# Side-chain requirements of a minibinder for a bacterial DUF4440 domain-containing protein

Target, a bacterial DUF4440 domain-containing protein: MRVAARTDEDSIRAARALSNEAIANQDIEGIASVWMDDVLVLGSTSAQLIGAQANRRFYMAQFERRPDTLWVRTPSAISVMSSWRVALEEGHWSGRWTEPDGLVELGGRYMAQWVRAVHGWRIQGELYGATACVGGAYCSRPPTGLAGAR

Starting minibinder, 64 residues: MEFLKDLTPEQKKRVEFAKRLVKRMGKGIPPEDLRALARLAVRIVAGEDGDVDVSDEELEEFLK

Computed backbone of the complex, before any changes:
Amino acid sequence: MRVAARTDEDSIRAARALSNEAIANQDIEGIASVWMDDVLVLGSTSAQLIGAQANRRFYMAQFERRPDTLWVRTPSAISVMSSWRVALEEGHWSGRWTEPDGLVELGGRYMAQWVRAVHGWRIQGELYGATACVGGAYCSRPPTGLAGAR
Amino acid sequence: MEFLKDLTPEQKKRVEFAKRLVKRMGKGIPPEDLRALARLAVRIVAGEDGDVDVSDEELEEFLK
Repeated sequence: MRVAARTDEDSIRAARALSNEAIANQDIEGIASVWMDDVLVLGSTSAQLIGAQANRRFYMAQFERRPDTLWVRTPSAISVMSSWRVALEEGHWSGRWTEPDGLVELGGRYMAQWVRAVHGWRIQGELYGATACVGGAYCSRPPTGLAGAR
Repeated sequence: MEFLKDLTPEQKKRVEFAKRLVKRMGKGIPPEDLRALARLAVRIVAGEDGDVDVSDEELEEFLK
């Protein structure tokens, strides 16, 4: 039973929305603002990102290499355990960018654990998986473990 | 172990990292919630979009 979790859930949804907006603006500091320093991220392929600095470098490199990159994360459910100061977000994600041979669009499912830190809710871990990929040679490779879409 | 068999070396690394992530996410939560979390993680790692069952045997192996 979730008790009074609506306020925490609303805060987490707002933080996710800020994250999506920062990604759309390619605002690295905004993107990083929702992470714990020791965040762990498993990307939809082989990216295993340990810590906020590794994640910053990943986003910086991708935006530089593919300037039209966009990722969007859309929560389907957020479950808050207020007494434990943690929450689980699950939903669907999409990504797109242009490779030399055309537009690539991919997406799938994700989950994220949020923790309540001093200055608000922050992401402690994320796990991404791809269920669809459309476009060019990028999508002709085996998707699991071989491409860094995040 | 249907989702977790015949893995390439890169897929094995991906699964090992997912195990690490789930164990960290699951610290201090009840066993049934940890199992639910792990079940979701296996589906995501496998690239499944839907209600595909993860067997208790696969789940136990993942949580080892």

The site lies mainly on the target's β-strands, where L40, L42, I50, L88, M111 and L127 form a hydrophobic surface accompanied by the polar D38, Q48, E90, H92, R109 and Q113. The starting binder presents R14, F17, L21, R24 and M25 from helix 1, and L37, L40, A41, I44 and V45 from helix 2. Its loops contribute I29 and D49. Both chains have a leucine at position 40.

All structures and binding effects described here are computed predictions, and none is measured. Mutations always refer to the binder. Each variant is made from, and compared with, the baseline, meaning the best design up to that point.

## The binder helices and the target strands

F17D/L40K/I44A: a far worse binder, by prediction. The variant has no reliable placement on the target, so only its former contacts can be examined. In the baseline, binder F17 rests against target L40, V41, L42, Q48 and I50, while binder I44 lies across target R109, Y110, M111, L127 and Y128. Aspartate would bring a charge to the first patch and alanine would leave the second underfilled. Either could outweigh any attraction between binder K40 and target E90.

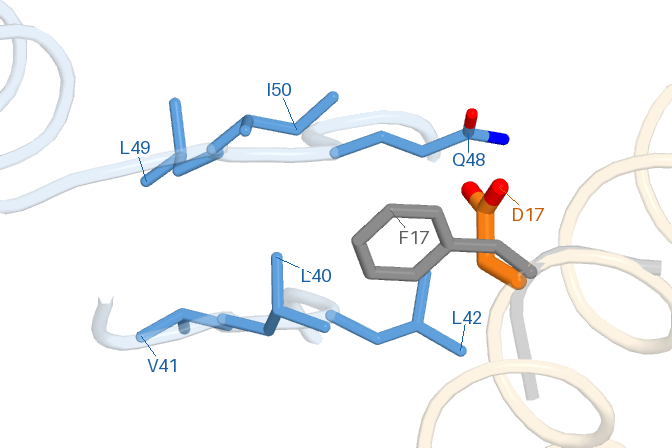
F17D laid onto the baseline pose, with the old side chain in gray, the new one in orange, and target residues including L40, L42, Q48 and I50 in blue. Throughout, dashed lines are the polar contacts of just the one model drawn; the discussion ignores those that don't recur across predictions.

The predicted interaction made by the E10R/P30E/V45R variant loses much of its strength against the baseline. Binder E10 and P30 have little or no contact beforehand, whereas binder V45 sits against target L127. A long, charged arginine at that nonpolar contact is a plausible cause, although the variant's position is too uncertain to confirm it.

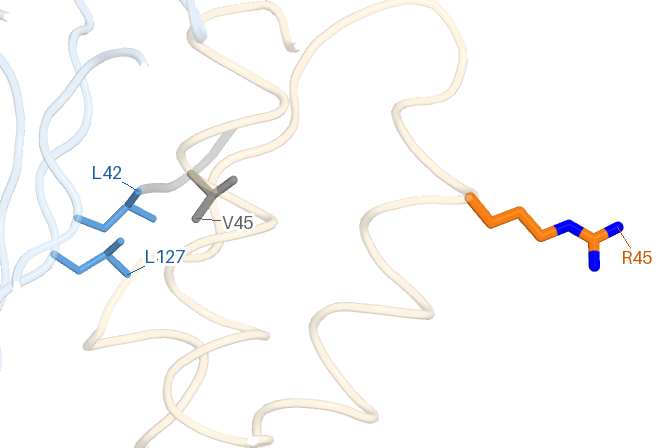
V45R superimposed on the baseline pose, with target L42 and L127.

Under the R14F/L37Y/I44Y variant, interaction with the target is expected to be strongly disfavoured. No dependable complex emerges. In the baseline, binder R14 lies along target L42 and hydrogen-bonds to the backbone of target G43 and Y128, bonds that a phenyl ring cannot supply. The tyrosines may also crowd target M111, which binder L37 and I44 both already touch.

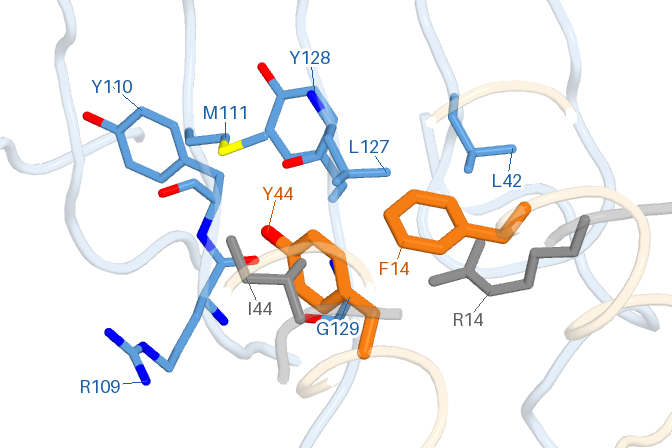
I44Y and R14F laid onto the baseline pose, with target L42, R109, M111, L127 and Y128.

Computed for M25A/V45Y/D49Y: much weaker binding to the target. Binder M25 normally reaches target M111, Q113 and G125, and binder D49 hydrogen-bonds to target H92. Alanine would give up most of that reach, while the tyrosines add bulk beside target L127 and H92. The bound arrangement is unresolved, and these effects cannot be separated.

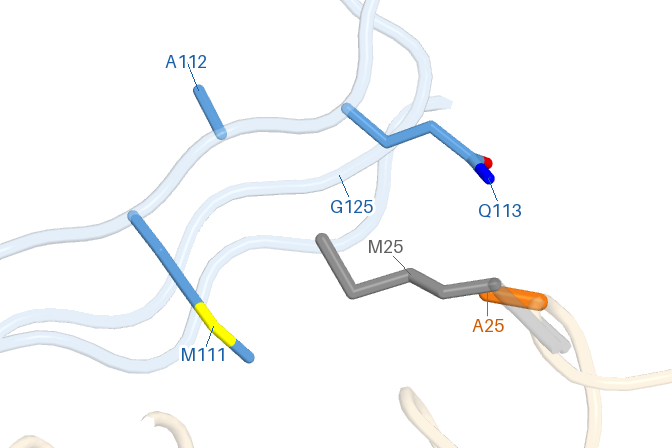
M25A overlaid on the baseline pose, with target M111, Q113 and G125.

With R20L/A41M/D49N, predicted binding weakens sharply. Binder R20 only grazes target L40 and I50 in the baseline, but the small binder A41 directly meets target M111, where a methionine may not fit. Asparagine at binder position 49 can still form hydrogen bonds, though it removes the charge beside target H92. Both explanations are tentative because the variant cannot be placed with confidence.

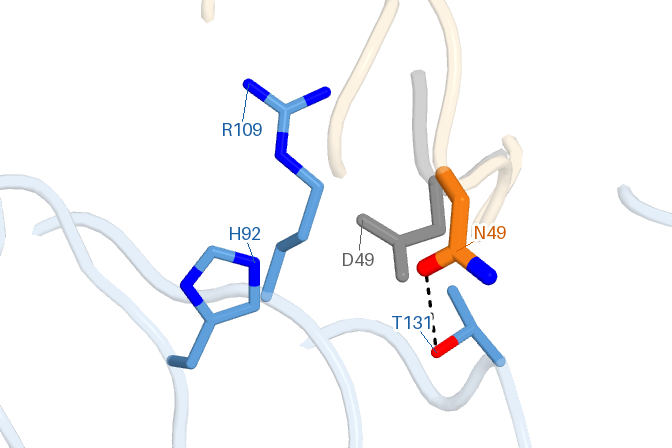
D49N with target H92, R109 and T131.

F17N/R20E/M25L/I44A: a much poorer binder in the prediction. No well-defined binding mode remains. Binder F17 and I44, which both make broad contacts with the strands, are again shortened together, and the loss of nonpolar surface is a likely contributor. The charge reversal at binder position 20 and the branched leucine facing target M111 cannot be judged against that background.

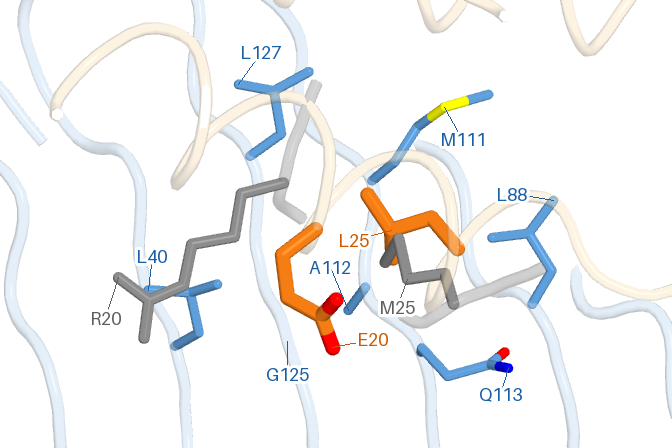
M25L and R20E with target L40, M111, Q113 and G125.

## The interface margins and adjoining helix positions

The modelled interaction of the A18R/G28S/D33K variant is far weaker than that of the baseline. The original residues make only glancing contacts: binder A18 with target L42 and L127, binder G28 with target W84, and binder D33 with target M81. These do not explain why the variant lacks a settled position. One possibility is that the space around binder A18 is too tight and nonpolar for arginine.

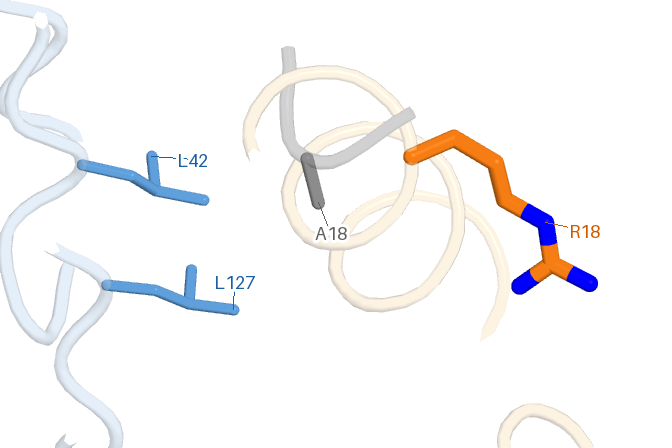
A18R laid onto the baseline pose, with target L42 and L127.

Under E10Y/A18E/R20K, interaction with the target is predicted to be heavily disfavoured. The binder's orientation is again uncertain. Binder E10 has no persistent contact to lose, and R20K keeps a positive charge at the margin. Suspicion therefore falls on A18E, which would put a charge near target L42 and L127, although the mutation is not tested alone.

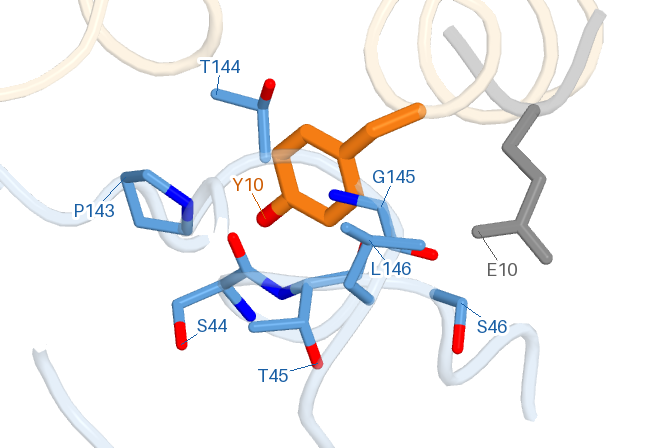
E10Y superimposed on the baseline pose, with target S44 to S46 and P143 to L146.

Computed for E10K/L21F/R24D/M25N: greatly weakened binding. In the baseline, binder R24 forms a salt bridge with target D38 and a hydrogen bond to its backbone, so aspartate would replace attraction with repulsion. Phenylalanine may overfill the space binder L21 occupies against target L40 and G125, and asparagine would make the contact with target M111 more polar. No trustworthy structure distinguishes these possibilities.

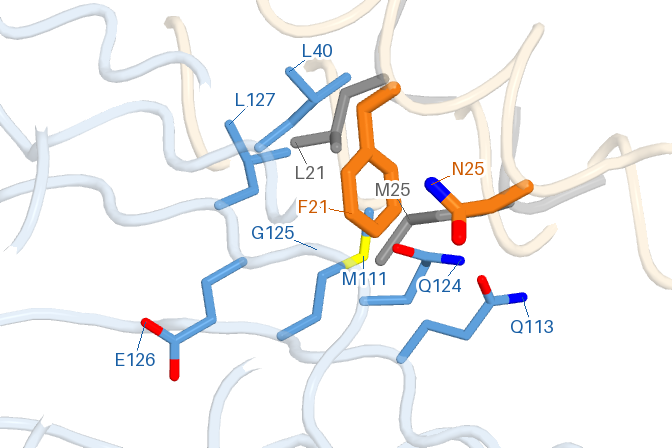
M25N and L21F overlaid on the baseline pose, with target L40, M111, Q113, G125 and L127.

With L21Y/A41H/R43P/G50L, modelled binding falls steeply. The variant adopts no clear position on the target. Rings replace binder L21, against target L40 and G125, and binder A41, against target M111, and may be too bulky for either site. Binder R43 and G50 only brush target R109, but a proline at position 43 could also distort helix 2.

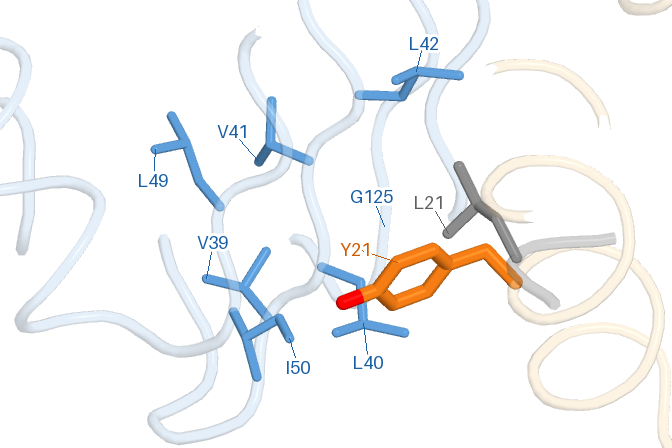
L21Y laid onto the baseline pose, with target L40, L42, I50 and G125.

V22F/I44V/V45M: a far worse predicted binder. All three positions stay hydrophobic, yet the complex becomes ill-defined. Binder V22, in light contact with target M111, and binder V45, against target L127, both grow, while the broadly engaged I44 loses a carbon. This suggests that side-chain shape matters here as well as hydrophobicity.

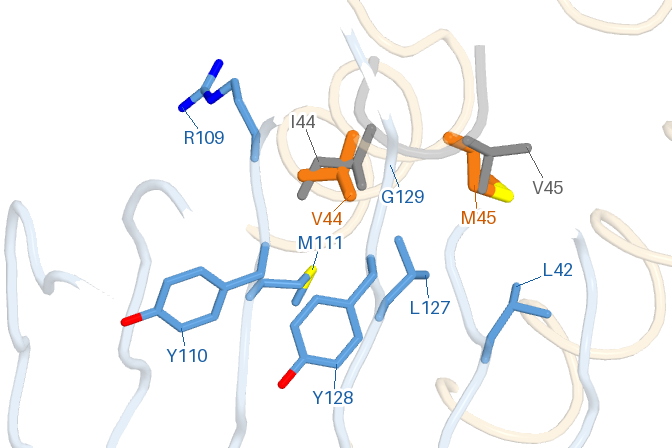
I44V and V45M with target L42, R109, M111, L127 and Y128.

## The binder loops and the polar rim

The interaction computed for K13R/F17A/I29A/E48P loses considerable strength against the baseline, which is still the starting design. Binder A17 retains only target L42 from the patch that phenylalanine covers, and binder A29 meets target W84 instead of M81. The backbone hydrogen bond from binder position 13 to target Q48 disappears, as do the contacts of binder D49 with target H92 and T131. New contacts, including those of binder P48 with target T131 and A147, apparently do not compensate.

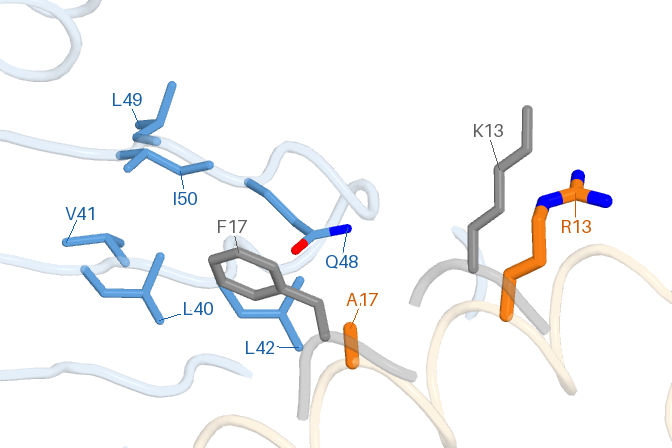
F17A and K13R with target L40, L42, Q48 and I50.

Under the R24K/G28N/I29Y variant, interaction with the target is predicted to be favoured. Binder K24 preserves the salt bridge and the hydrogen bond to target D38, and binder N28 makes no lasting contact. Binder Y29 keeps the contact with target M81, extends to W84 and hydrogen-bonds to Q113, while binder R20 settles against target I50. A ring that covers nonpolar surface and presents a hydroxyl to a polar neighbour is a plausible source of the gain, though its effect is not isolated. All three mutations are carried forward as the new baseline.

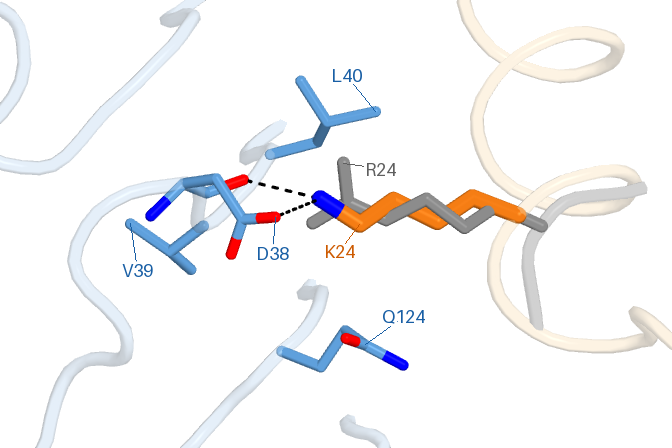
R24K with target D38, L40 and Q124.

Computed for R20K/L21V/L40D/D49E: tighter binding to the target. Binder E49 keeps the hydrogen bond to target H92, adds one to T131 and lies against R109, probably because glutamate reaches farther than aspartate. The backbone of binder E48 also gains a hydrogen bond to target R109. Binder V21 touches target L40, G125 and L127, just as leucine does.

Other changes look less helpful. Binder K20 withdraws from target I50, and binder K24 loses its hydrogen bond to the target D38 backbone. Binder D40 gives up leucine's contact with target M111 and puts a like charge near target E90. The net gain thus need not reflect a benefit from every mutation, but all four enter the baseline.

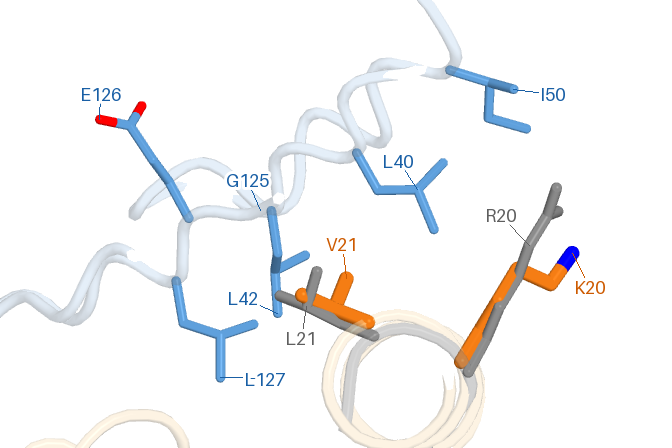
L21V and R20K with target L40, I50, G125 and L127.

## Helix 1 and the loop that follows it

With F17L/K20Y/Y29A/G50E, predicted binding weakens greatly. The binder shifts on the target. Binder L17 touches target L42 and S46 but leaves L40, Q48 and I50, although binder Y20 now rests on target L40. Binder A29 loses the contacts with target M81 and Q113, and binder position 50 loses its backbone hydrogen bond to target R109. Binder K13 and R14 also release target Q48 and L42, respectively. Removing the rings at binder positions 17 and 29 together may loosen two separate anchor points.

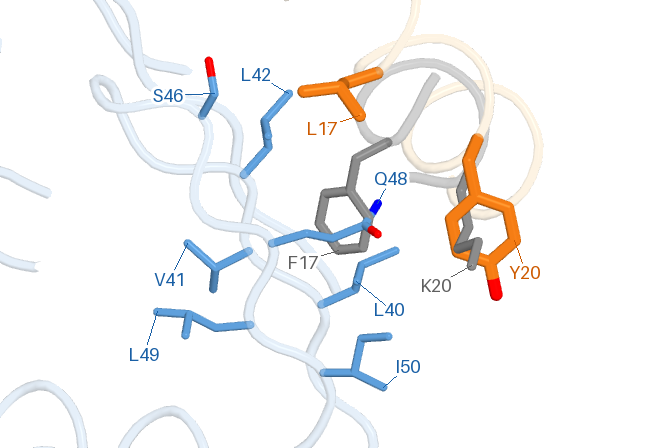
F17L and K20Y with target L40, L42, S46, Q48 and I50.

F3K/K20R/V21L/Y29I: a worse binder, as modelled. Three of these mutations restore starting residues, and binder position 3 has no stable target contact in either form. Binder L21 has the same partners as valine, and binder R20 remains peripheral. Binder I29 keeps target M81 but cannot hydrogen-bond to Q113 through its side chain, consistent with a useful role for the tyrosine hydroxyl. The backbone bond from binder E48 to target R109 is also lost, so the cause may be shared.

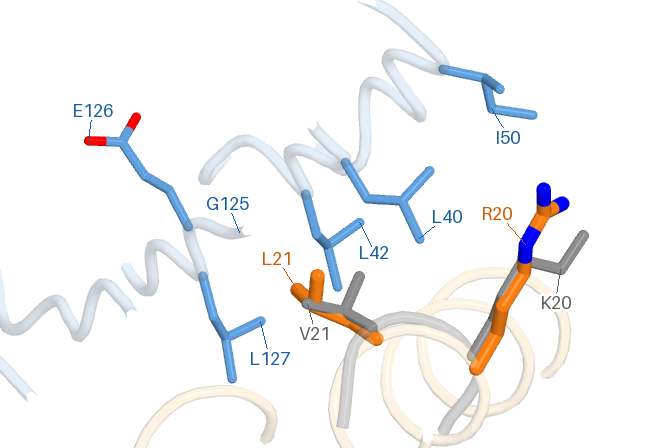
V21L and K20R with target L40, I50, G125 and L127.

The predicted interaction made by F17N/K20R/D33L loses strength against the baseline. Binder N17 stays against target L42 and Q48 and hydrogen-bonds to the S46 backbone, but no longer reaches target L40 or I50. Binder L33 lacks the aspartate's contact with target W84. Binder R20 now meets target Q48, while the binder K13 backbone loses its bond to that residue. The added contacts seem insufficient to repay these losses.

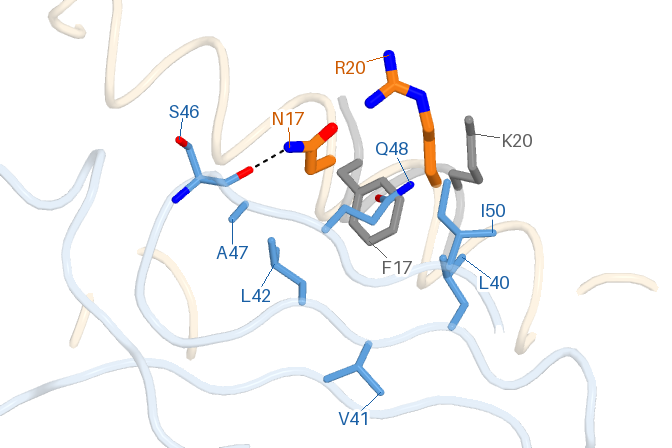
F17N and K20R with target L40, L42, S46, Q48 and I50.

Under E10L/R14Q/F17Y/A18V, interaction with the target is expected to be disfavoured. Binder Y17 keeps most of the ring's contacts, apart from target L40, and hydrogen-bonds to the backbone of target V41 and L49. Binder Q14 bonds to target S46 and Q48, abandoning arginine's hydrogen bonds to target G43 and Y128 and its contacts with L42 and T144. Binder L10 and V18 make little or no contact, like their predecessors. Loss of the arginine is a reasonable explanation, and the effect of F17Y alone remains unknown.

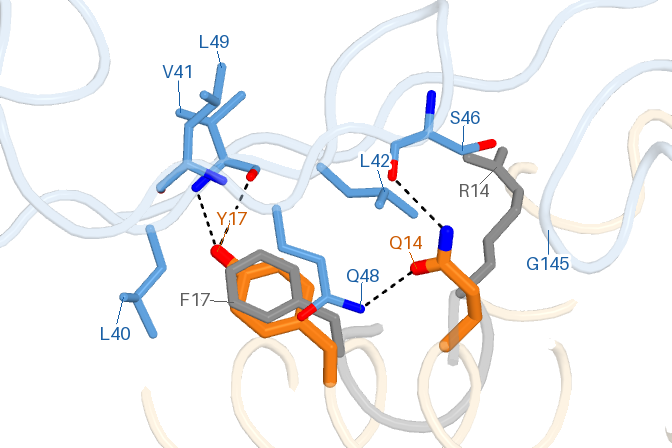
R14Q and F17Y with target V41, L42, S46, Q48 and L49.

## The complete interface

The best design overall carries R20K/L21V/R24K/G28N/I29Y/L40D/D49E. It is predicted to bind far better than the starting design, and its interface is modelled with confidence.

Final sequence: MEFLKDLTPEQKKRVEFAKKVVKKMGKNYPPEDLRALARDAVRIVAGEEGDVDVSDEELEEFLK

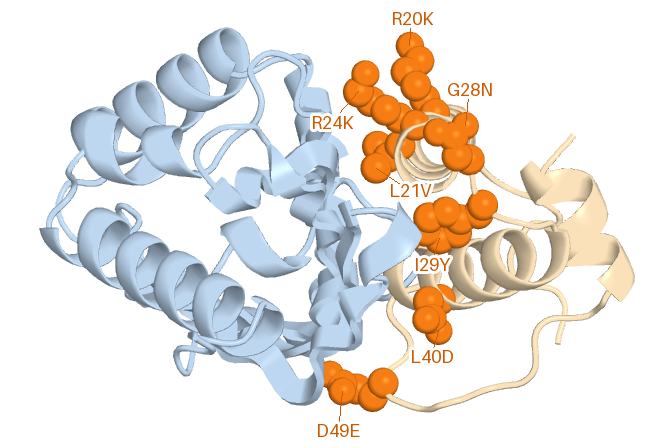
The whole final complex, with the target in pale blue, the binder in pale orange and the side chains that differ from the start as orange spheres.

The predictions favour a closely fitted hydrophobic centre. On the binder, this means an aromatic ring at position 17 over target L40, L42 and I50, a modest aliphatic residue at 21 against target G125 and L127, and methionine at 25 beside target Q113. Helix 2 contributes leucine at 37 against target L88 and M111, and isoleucine at 44 across target M111, L127 and Y128.

Around that centre, they favour polar groups with enough reach to meet specific partners: arginine at binder position 14 for the backbone of target G43 and Y128, a positive charge at 24 for target D38, tyrosine at 29 for target M81 and Q113, and glutamate at 49 for target H92, R109 and T131. Binder D40 is tolerated near target E90, but nothing shows that it helps.

Predicted binding is poorer in variants that shrink binder F17 or I44, replace R14 or Y29, put a charge at binder position 18 or 45, or add bulk at binder position 21, 22, 37, 41, 44 or 45. These are the changes to avoid, with the caution that every variant combines several mutations, so each single-position preference is an inference.